# Reshaping an antibody interface against a DUF4160 protein

The target is a DUF4160 domain-containing protein from Hyphomicrobiales, possibly one domain of a longer chain. Its binding site combines a short helical stretch and the adjoining loop with nearby strands and loops rich in arginine.

Target sequence: MPTIFEWKGWKFLFFSLDRGEPPHVHVRKDRKELKLWLDPVRVAYNRRVPDHEVNAIVDVVNEHQKEFVDAWNRYFG

The starting antibody Fv: VH: QVQLVQSGAEVKKPGSSVKVSCKASGYNFDDSYFSWVRQAPGQGLEWIGGIRAASDVTNYNAKFQGRVTITVDKSTTTAYMELSSLRSEDTAVYFCARIDSLGPGRPMQVWGQGTTVTVSS VL: DIQMTQSPSSLSASVGDRVTITCKASQSVDEELAWYQQKPGKAPKFLIYAADELASGVPDRFSGSGSGTDFTLTISSLQPEDFATYFCQQSYDLPFTFGQGTKLEIK

Predicted complex (target, then binder):
């Protein structure tokens, strides 16, 4: 199960169980987690991530959206 | 309220097949990943595989690859697990369990009551 | 496959005791660790997900902790209904794997 990207201590990863879902990424640090759909980028769920961190992470995911979709397709495609 | 109701106990001969059903009722069949887990007498829990209801994408434990087929029927909200080439070591209680695709953590939140499969000559 | 090892395999305790069960993963599973309770003849009952999050309806005498490879389930004041077998399960990678179980018995 790969970490596909790291940013300011946040790990961006895929889970093997999620094969067959629409493309998305899990973003984790400590006990916090976001699940973000990638097409379009939007929050699927939020576990303990404050709004200002959500906004920053969404910006990062938007910046790398194509890269993450390509990684998803390589990993599950 | 989500419930999983499984088919009844089965007694099988070695070399035969068994197909266990798991009828889901309640919220959002399409939001589910159905997992199959077995427990041999006096033993722990062993994951067999599962299926994502919305996409029919399956995952199998390599131990069972080639002998197990997991399917869903959306019209009846029922998941199935078929295990072929049975042998005495396959004697176990077989559980279905649901993981909510929209929730965090991927736990097996809801379990069926179990189906006892006995393989004997 | 990620191996999950529980300790102890069994223990005896009295109502009111504090008990601790540990679970060790053969490699990091981050926080992807669930706990289940199973009584004889019954299906497992979901207790904890993400290492430390209580399932709905689970009494707060249950708690979980840990990250990476080392995890703990604690029951702060044991009740008669808590005598059961407890399993940890990693959901980090497939195949999902369970600890061998810890049988908690009345002393």

Residues are numbered sequentially along each chain, and antibody positions are labelled VH or VL. Every structure and effect on binding described here is a computed estimate rather than a measurement.

In the starting model, target Leu17 lies among side chains from both antibody chains, while CDR-H2 follows target Arg19, Gly20 and Glu21. CDR-H3 reaches toward target Lys35 and Tyr45, and acidic VL residues face target Arg28, Arg31, Arg47 and Arg48. Each variant is built on and compared with the best design so far, called the reference.

## The VL loops and CDR-H3

VL Glu31Tyr scores level with the starting reference. The glutamate's salt bridge to target Arg28 gives way to a hydrogen bond and packing, and contact with target Arg31 persists. VL Asp30 now pairs with Arg28 and VL Ala50 gains a backbone hydrogen bond to Arg31, so the neighbors may make up for the missing charge. The mutation is not kept.

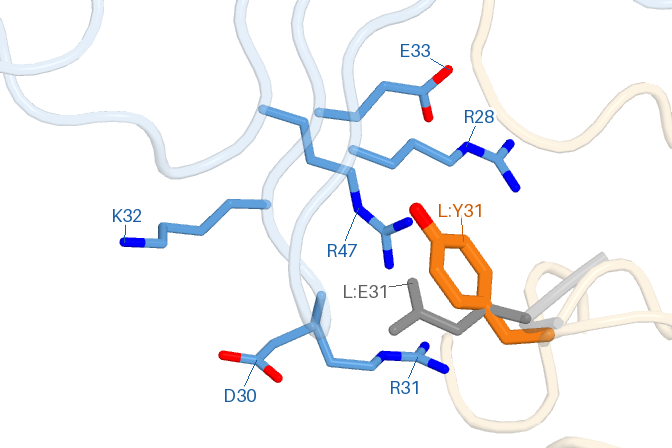
VL Glu31Tyr near target Arg28 and Arg31, with the old side chain in gray, the new one in orange and target residues in blue. These views use one predicted model apiece and draw its polar contacts as dashes; the text counts only contacts that most of the models share.

VH Arg106Thr + VL Glu32Ile + VL Ala50Lys has a neutral predicted effect and is set aside. VH Thr106 gives up the arginine's contacts with target Phe15 and Leu17, but also removes a positive charge near target Arg28. VL Ile32 still rests against Phe15 and Arg28 without the salt bridge, while VL Lys50 pairs with target Glu33 at the price of sitting near positive Arg47. These changes plausibly cancel.

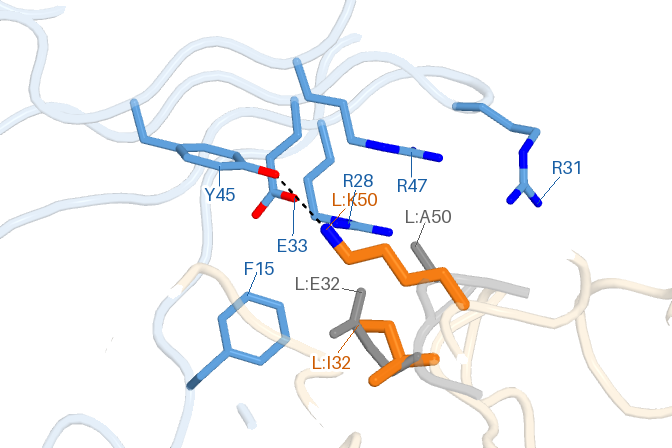
VL Ala50Lys and VL Glu32Ile with target Phe15, Arg28, Glu33 and Arg47.

For VH Gly105Gln + VL Glu53Asp + VL Tyr92Arg, predicted binding is about the same, so the reference stands. VL Asp53 is shorter than glutamate but preserves the salt bridges to target Arg47 and Arg48. VL Arg92 lies against target Met1 as the tyrosine does, and VH Gln105 only grazes target Tyr45. VL Asp93 loses its hydrogen bond to target Ser16.

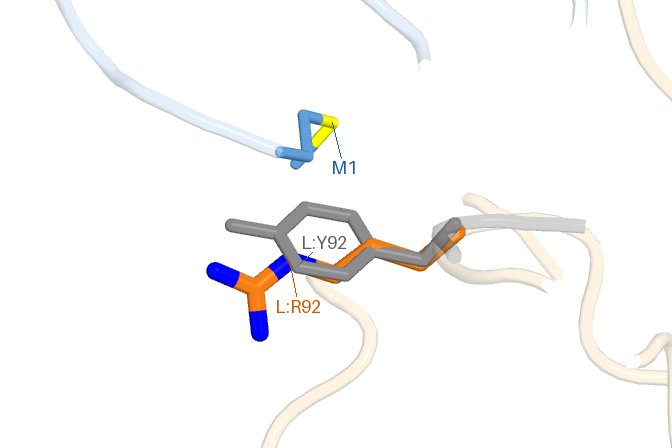
VL Tyr92Arg beside target Met1.

VH Arg106Glu is predicted to destabilize the complex and is dropped. The arginine touches target Phe15 and Leu17 but sits near target Arg28, so reversing its charge might seem helpful. However, acidic target Asp18 and Glu33 are also in the vicinity and could repel a glutamate. This is tentative, because the variant cannot be placed reliably on the target.

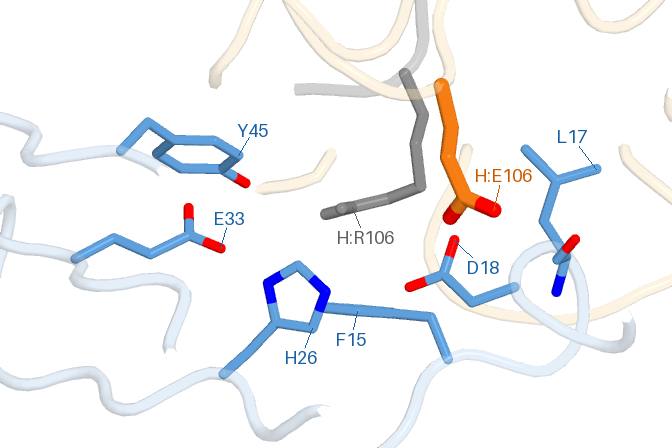
VH Arg106Glu, overlaid on the reference pose, with target Phe15, Leu17, Asp18 and Glu33.

## CDR-H2, CDR-L1 and CDR-H3

VH Arg52Trp + VH Ser101Pro + VH Arg106Lys is predicted to bind more tightly and becomes the reference. VH Trp52 forfeits the salt bridge to target Glu21, yet keeps the hydrogen bonds to the backbone of Leu17 and Arg19 and adds packing against Leu17. An indole can do both jobs because it combines a hydrogen bond donor with a broad nonpolar face.

VH Pro101 preserves the backbone hydrogen bond to target Lys35, and VH Lys106 pairs with target Asp18, away from Arg28. VL Asp30 also takes over the Arg28 salt bridge from VL Glu31. This comparison alone cannot divide the credit among the mutations.

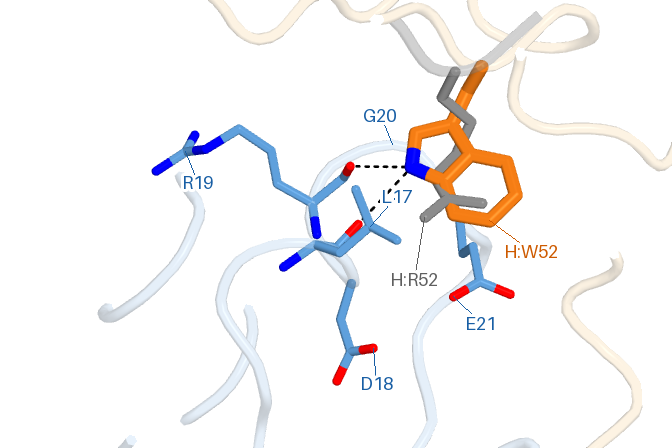
VH Arg52Trp alongside the target stretch from Leu17 to Glu21.

VL Glu31Tyr, made on this new background, brings no clear predicted change and is not adopted. Here the glutamate forms salt bridges with target Arg31 and Arg47. Tyrosine instead hydrogen bonds to target Arg28 and Glu33 and lies against Arg28 and Arg31, apparently an even exchange.

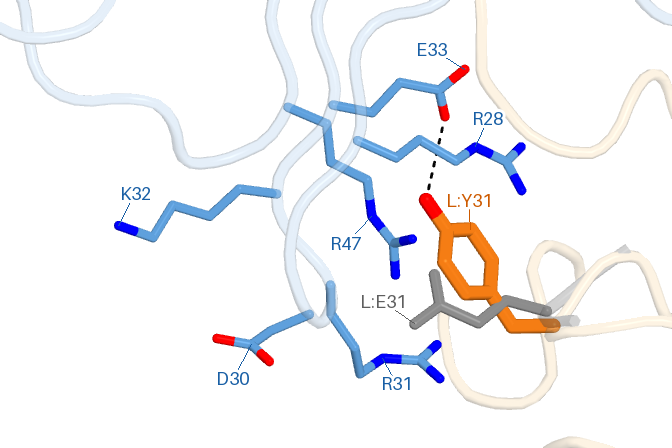
VL Glu31Tyr among target Arg28, Arg31, Glu33 and Arg47.

VH Gly103Ile scores above the reference and is carried forward. The contacts do not explain the gain, since glycine and isoleucine both merely brush target Tyr45. One possibility is that a branched residue restricts the flexibility of CDR-H3.

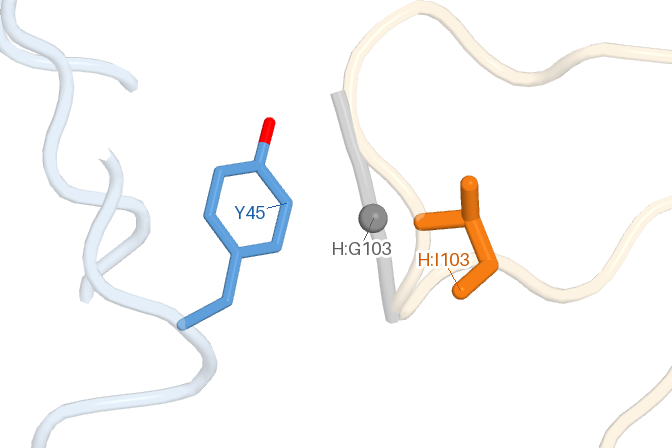
VH Gly103Ile next to target Tyr45.

VH Leu102Gly + VH Ile103Thr + VL Phe96Leu scores on a par with the reference, which stays. VH Gly102 loses the leucine's contact with target Ala44, and VH Thr103 remains at the fringe of Tyr45. VL Leu96 and VL Leu94 no longer pack against target Leu17, while VL Asp93 gains contact with Met1. The lost nonpolar contacts seem dispensable, at least in this combination.

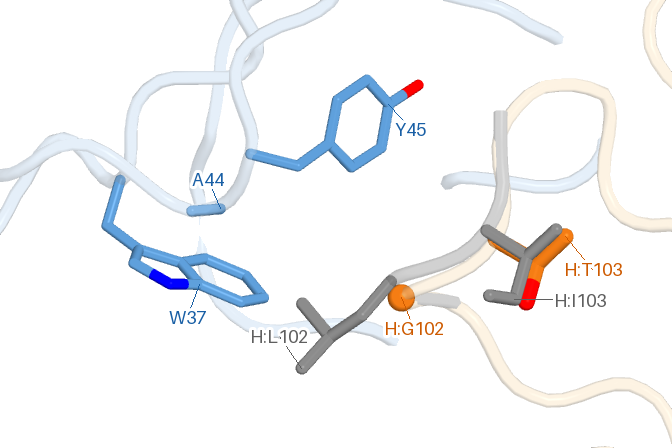
VH Leu102Gly and VH Ile103Thr with target Trp37, Ala44 and Tyr45.

With VH Lys106Glu, the predicted effect is negative, and lysine is retained. Either side chain touches target Leu17, but lysine forms salt bridges with target Asp18 and Glu21, where glutamate puts like charges together. VL Tyr92 also loses contact with target Phe15. Repulsion would explain why glutamate fares poorly against both arginine and lysine, whereas neutral threonine is tolerated in the earlier combination.

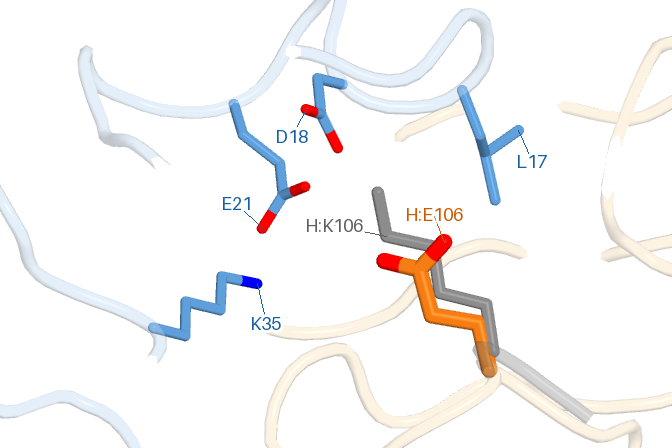
VH Lys106Glu with target Leu17, Asp18, Glu21 and Lys35.

## The VH loops and the surroundings of target Leu17

VH Asn28Thr leaves predicted binding essentially unchanged and is not kept. Neither residue makes a lasting target contact from this CDR-H1 position, which probably accounts for the result.

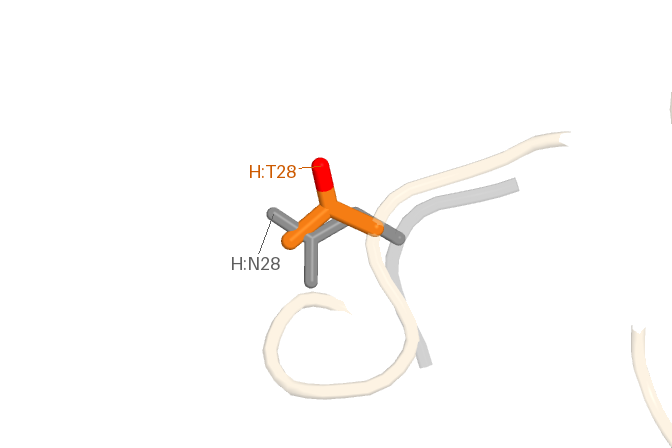
VH Asn28Thr, with no target residue near enough to be drawn.

VH Val57Tyr + VH Leu102Ile + VL Glu31Asp produces a large predicted loss and is discarded. VH Tyr57 still meets target Arg19 and Gly20, and VH Ile102 still meets Ala44. VL Asp31 keeps the salt bridge to target Arg47 but lets go of Arg31.

Beyond the mutated sites, VH Tyr33 and VH Trp52 lose their packing against target Leu17, and Trp52 loses its hydrogen bond to that residue's backbone. This disturbance may underlie the loss, though no single mutation can be blamed.

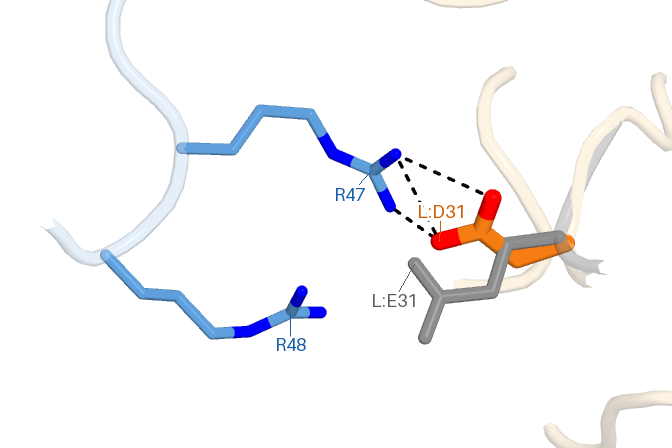
VL Glu31Asp near target Arg47 and Arg48, with the reference antibody overlaid on the variant's pose.

VH Trp52Arg is predicted to bind more weakly, so tryptophan stays. Arginine recovers the salt bridge to target Glu21 but loses the packing against Leu17 and the hydrogen bond to the Arg19 backbone. Meanwhile, VH Lys106 stops pairing with Glu21. This reversion isolates position 52 and suggests that the aromatic fit is worth more here than arginine's charge.

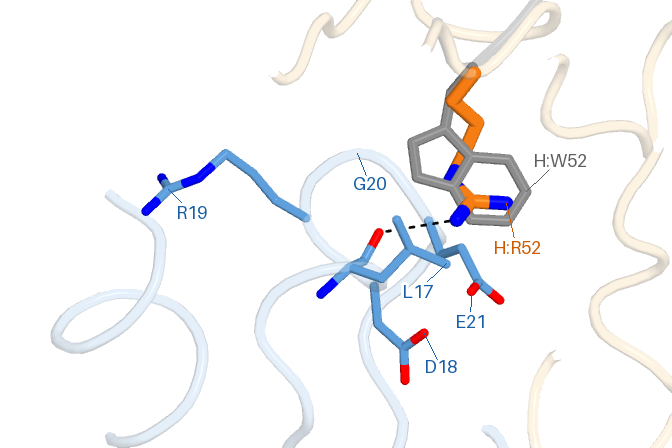
VH Trp52Arg with target Leu17, Arg19, Gly20 and Glu21.

The predicted effect of VL Leu94Ile is neutral, leaving the reference in place. Leucine rests on target Ser16 and Leu17, whereas isoleucine makes a backbone hydrogen bond to Ser16. Packing against Leu17 from the VL side again appears replaceable.

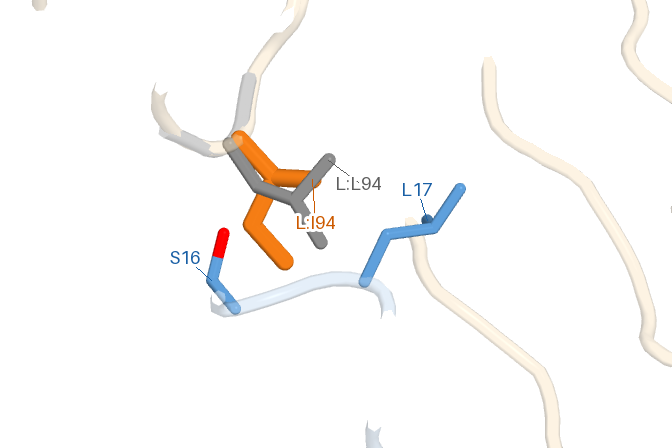
VL Leu94Ile beside target Ser16 and Leu17.

VH Trp52Arg + VH Lys106Glu + VL Glu53Ile scores far below the reference and is dropped. Its modelled pose is too uncertain for new contacts to be read. Each VH mutation is a predicted loss by itself, and VL Ile53 cannot form the glutamate's salt bridges with target Arg47 and Arg48, so several penalties may be adding up.

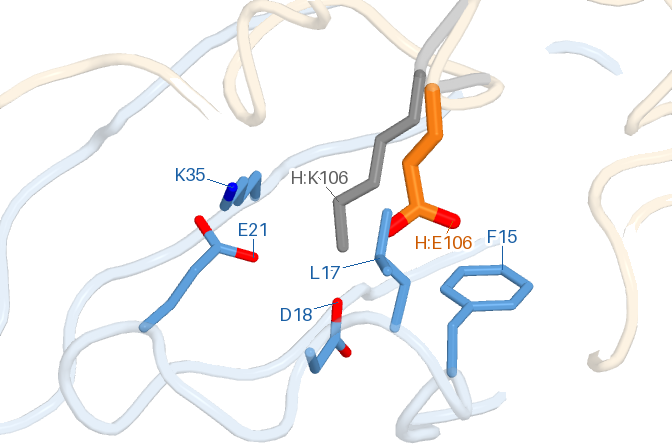
VH Lys106Glu, with the variant overlaid on the reference pose, near target Leu17, Asp18 and Glu21.

## The target's arginine patch and the interface rim

VL Glu53Tyr gives a predicted loss, and glutamate remains. The ring lies against target Arg47 and Arg48 in place of the salt bridges, and neighboring VL Asp52 also loses its pairing with Arg47. Since aspartate at VL position 53 is tolerated in an earlier combination, negative charge seems to matter more there than side chain length.

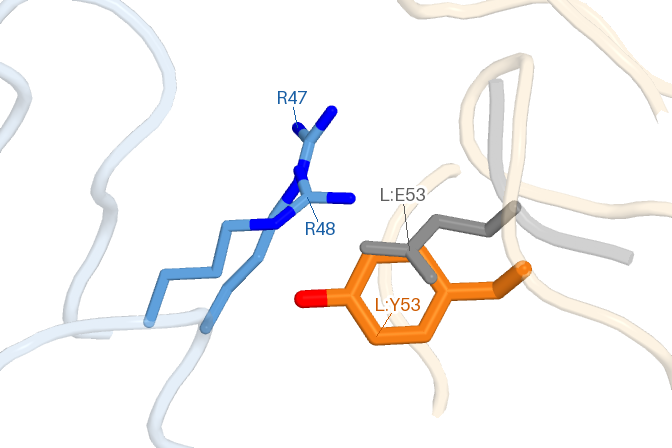
VL Glu53Tyr facing target Arg47 and Arg48.

VL Asp30Ile is predicted neither to stabilize nor to destabilize the complex appreciably, and is not adopted. It trades a salt bridge with target Arg28 for packing against Phe15 and Arg28. VL Glu31 switches from target Arg31 to Arg28, another sign that the CDR-L1 acids may cover for each other.

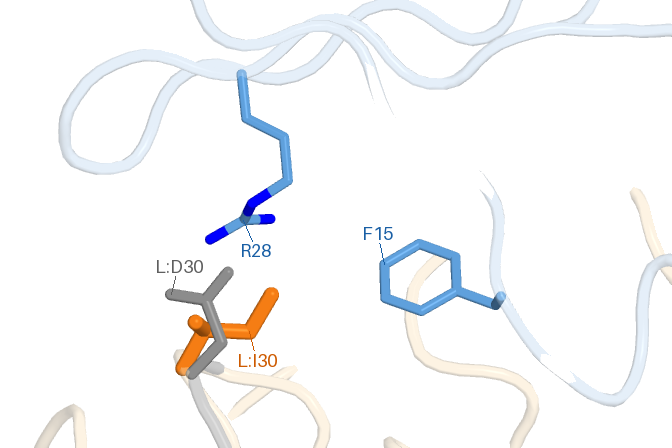
VL Asp30Ile with target Phe15 and Arg28.

VH Ala54Gly scores about the same as the reference and is left out. This CDR-H2 position has no stable contact with the target in either form. A new contact between VL Asp93 and target Met1 brings no evident benefit.

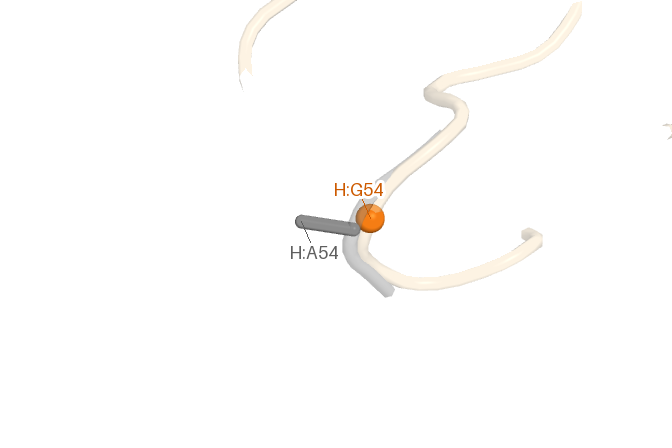
VH Ala54Gly, with no target residue within drawing range.

## The interface as a whole

The best design carries VH Arg52Trp + VH Ser101Pro + VH Gly103Ile + VH Arg106Lys, with VL unchanged. It shows a large predicted gain over the start, and its interface is modelled with moderate confidence.

Its sequence: VH: QVQLVQSGAEVKKPGSSVKVSCKASGYNFDDSYFSWVRQAPGQGLEWIGGIWAASDVTNYNAKFQGRVTITVDKSTTTAYMELSSLRSEDTAVYFCARIDPLIPGKPMQVWGQGTTVTVSS VL: DIQMTQSPSSLSASVGDRVTITCKASQSVDEELAWYQQKPGKAPKFLIYAADELASGVPDRFSGSGSGTDFTLTISSLQPEDFATYFCQQSYDLPFTFGQGTKLEIK

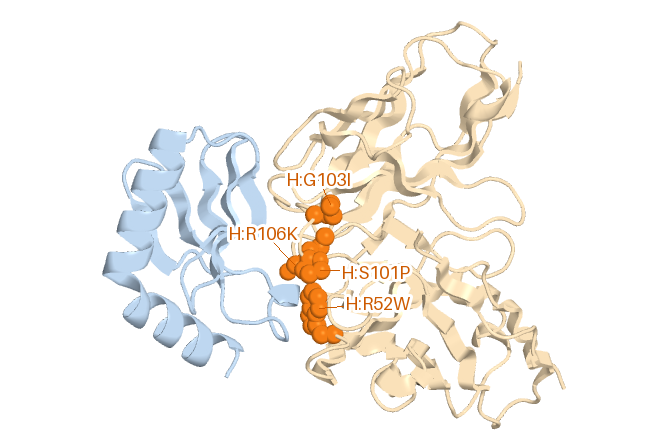
The final complex, with the target in pale blue, the antibody in pale orange and side chains that differ from the start as orange spheres.

On the VH side, the predictions favor aromatic packing against target Leu17, supplied by Tyr33 and Trp52, together with CDR-H2 hydrogen bonds to the target backbone. Tryptophan is preferred to arginine at VH position 52. Lysine at VH position 106 complements target Asp18 and Glu21, although its own benefit over the starting residue, like that of VH Pro101, is not isolated. Isoleucine is favored over glycine at VH position 103, for reasons the contacts do not reveal.

On the VL side, the predictions favor an acid at position 53, alongside Asp52, facing target Arg47 and Arg48. VL positions 30 and 31 are more permissive, each accepting an uncharged replacement while the other stays acidic. The changes to avoid are glutamate at VH position 106, loss of the negative charge at VL position 53, and combinations that draw the VH aromatic residues away from target Leu17.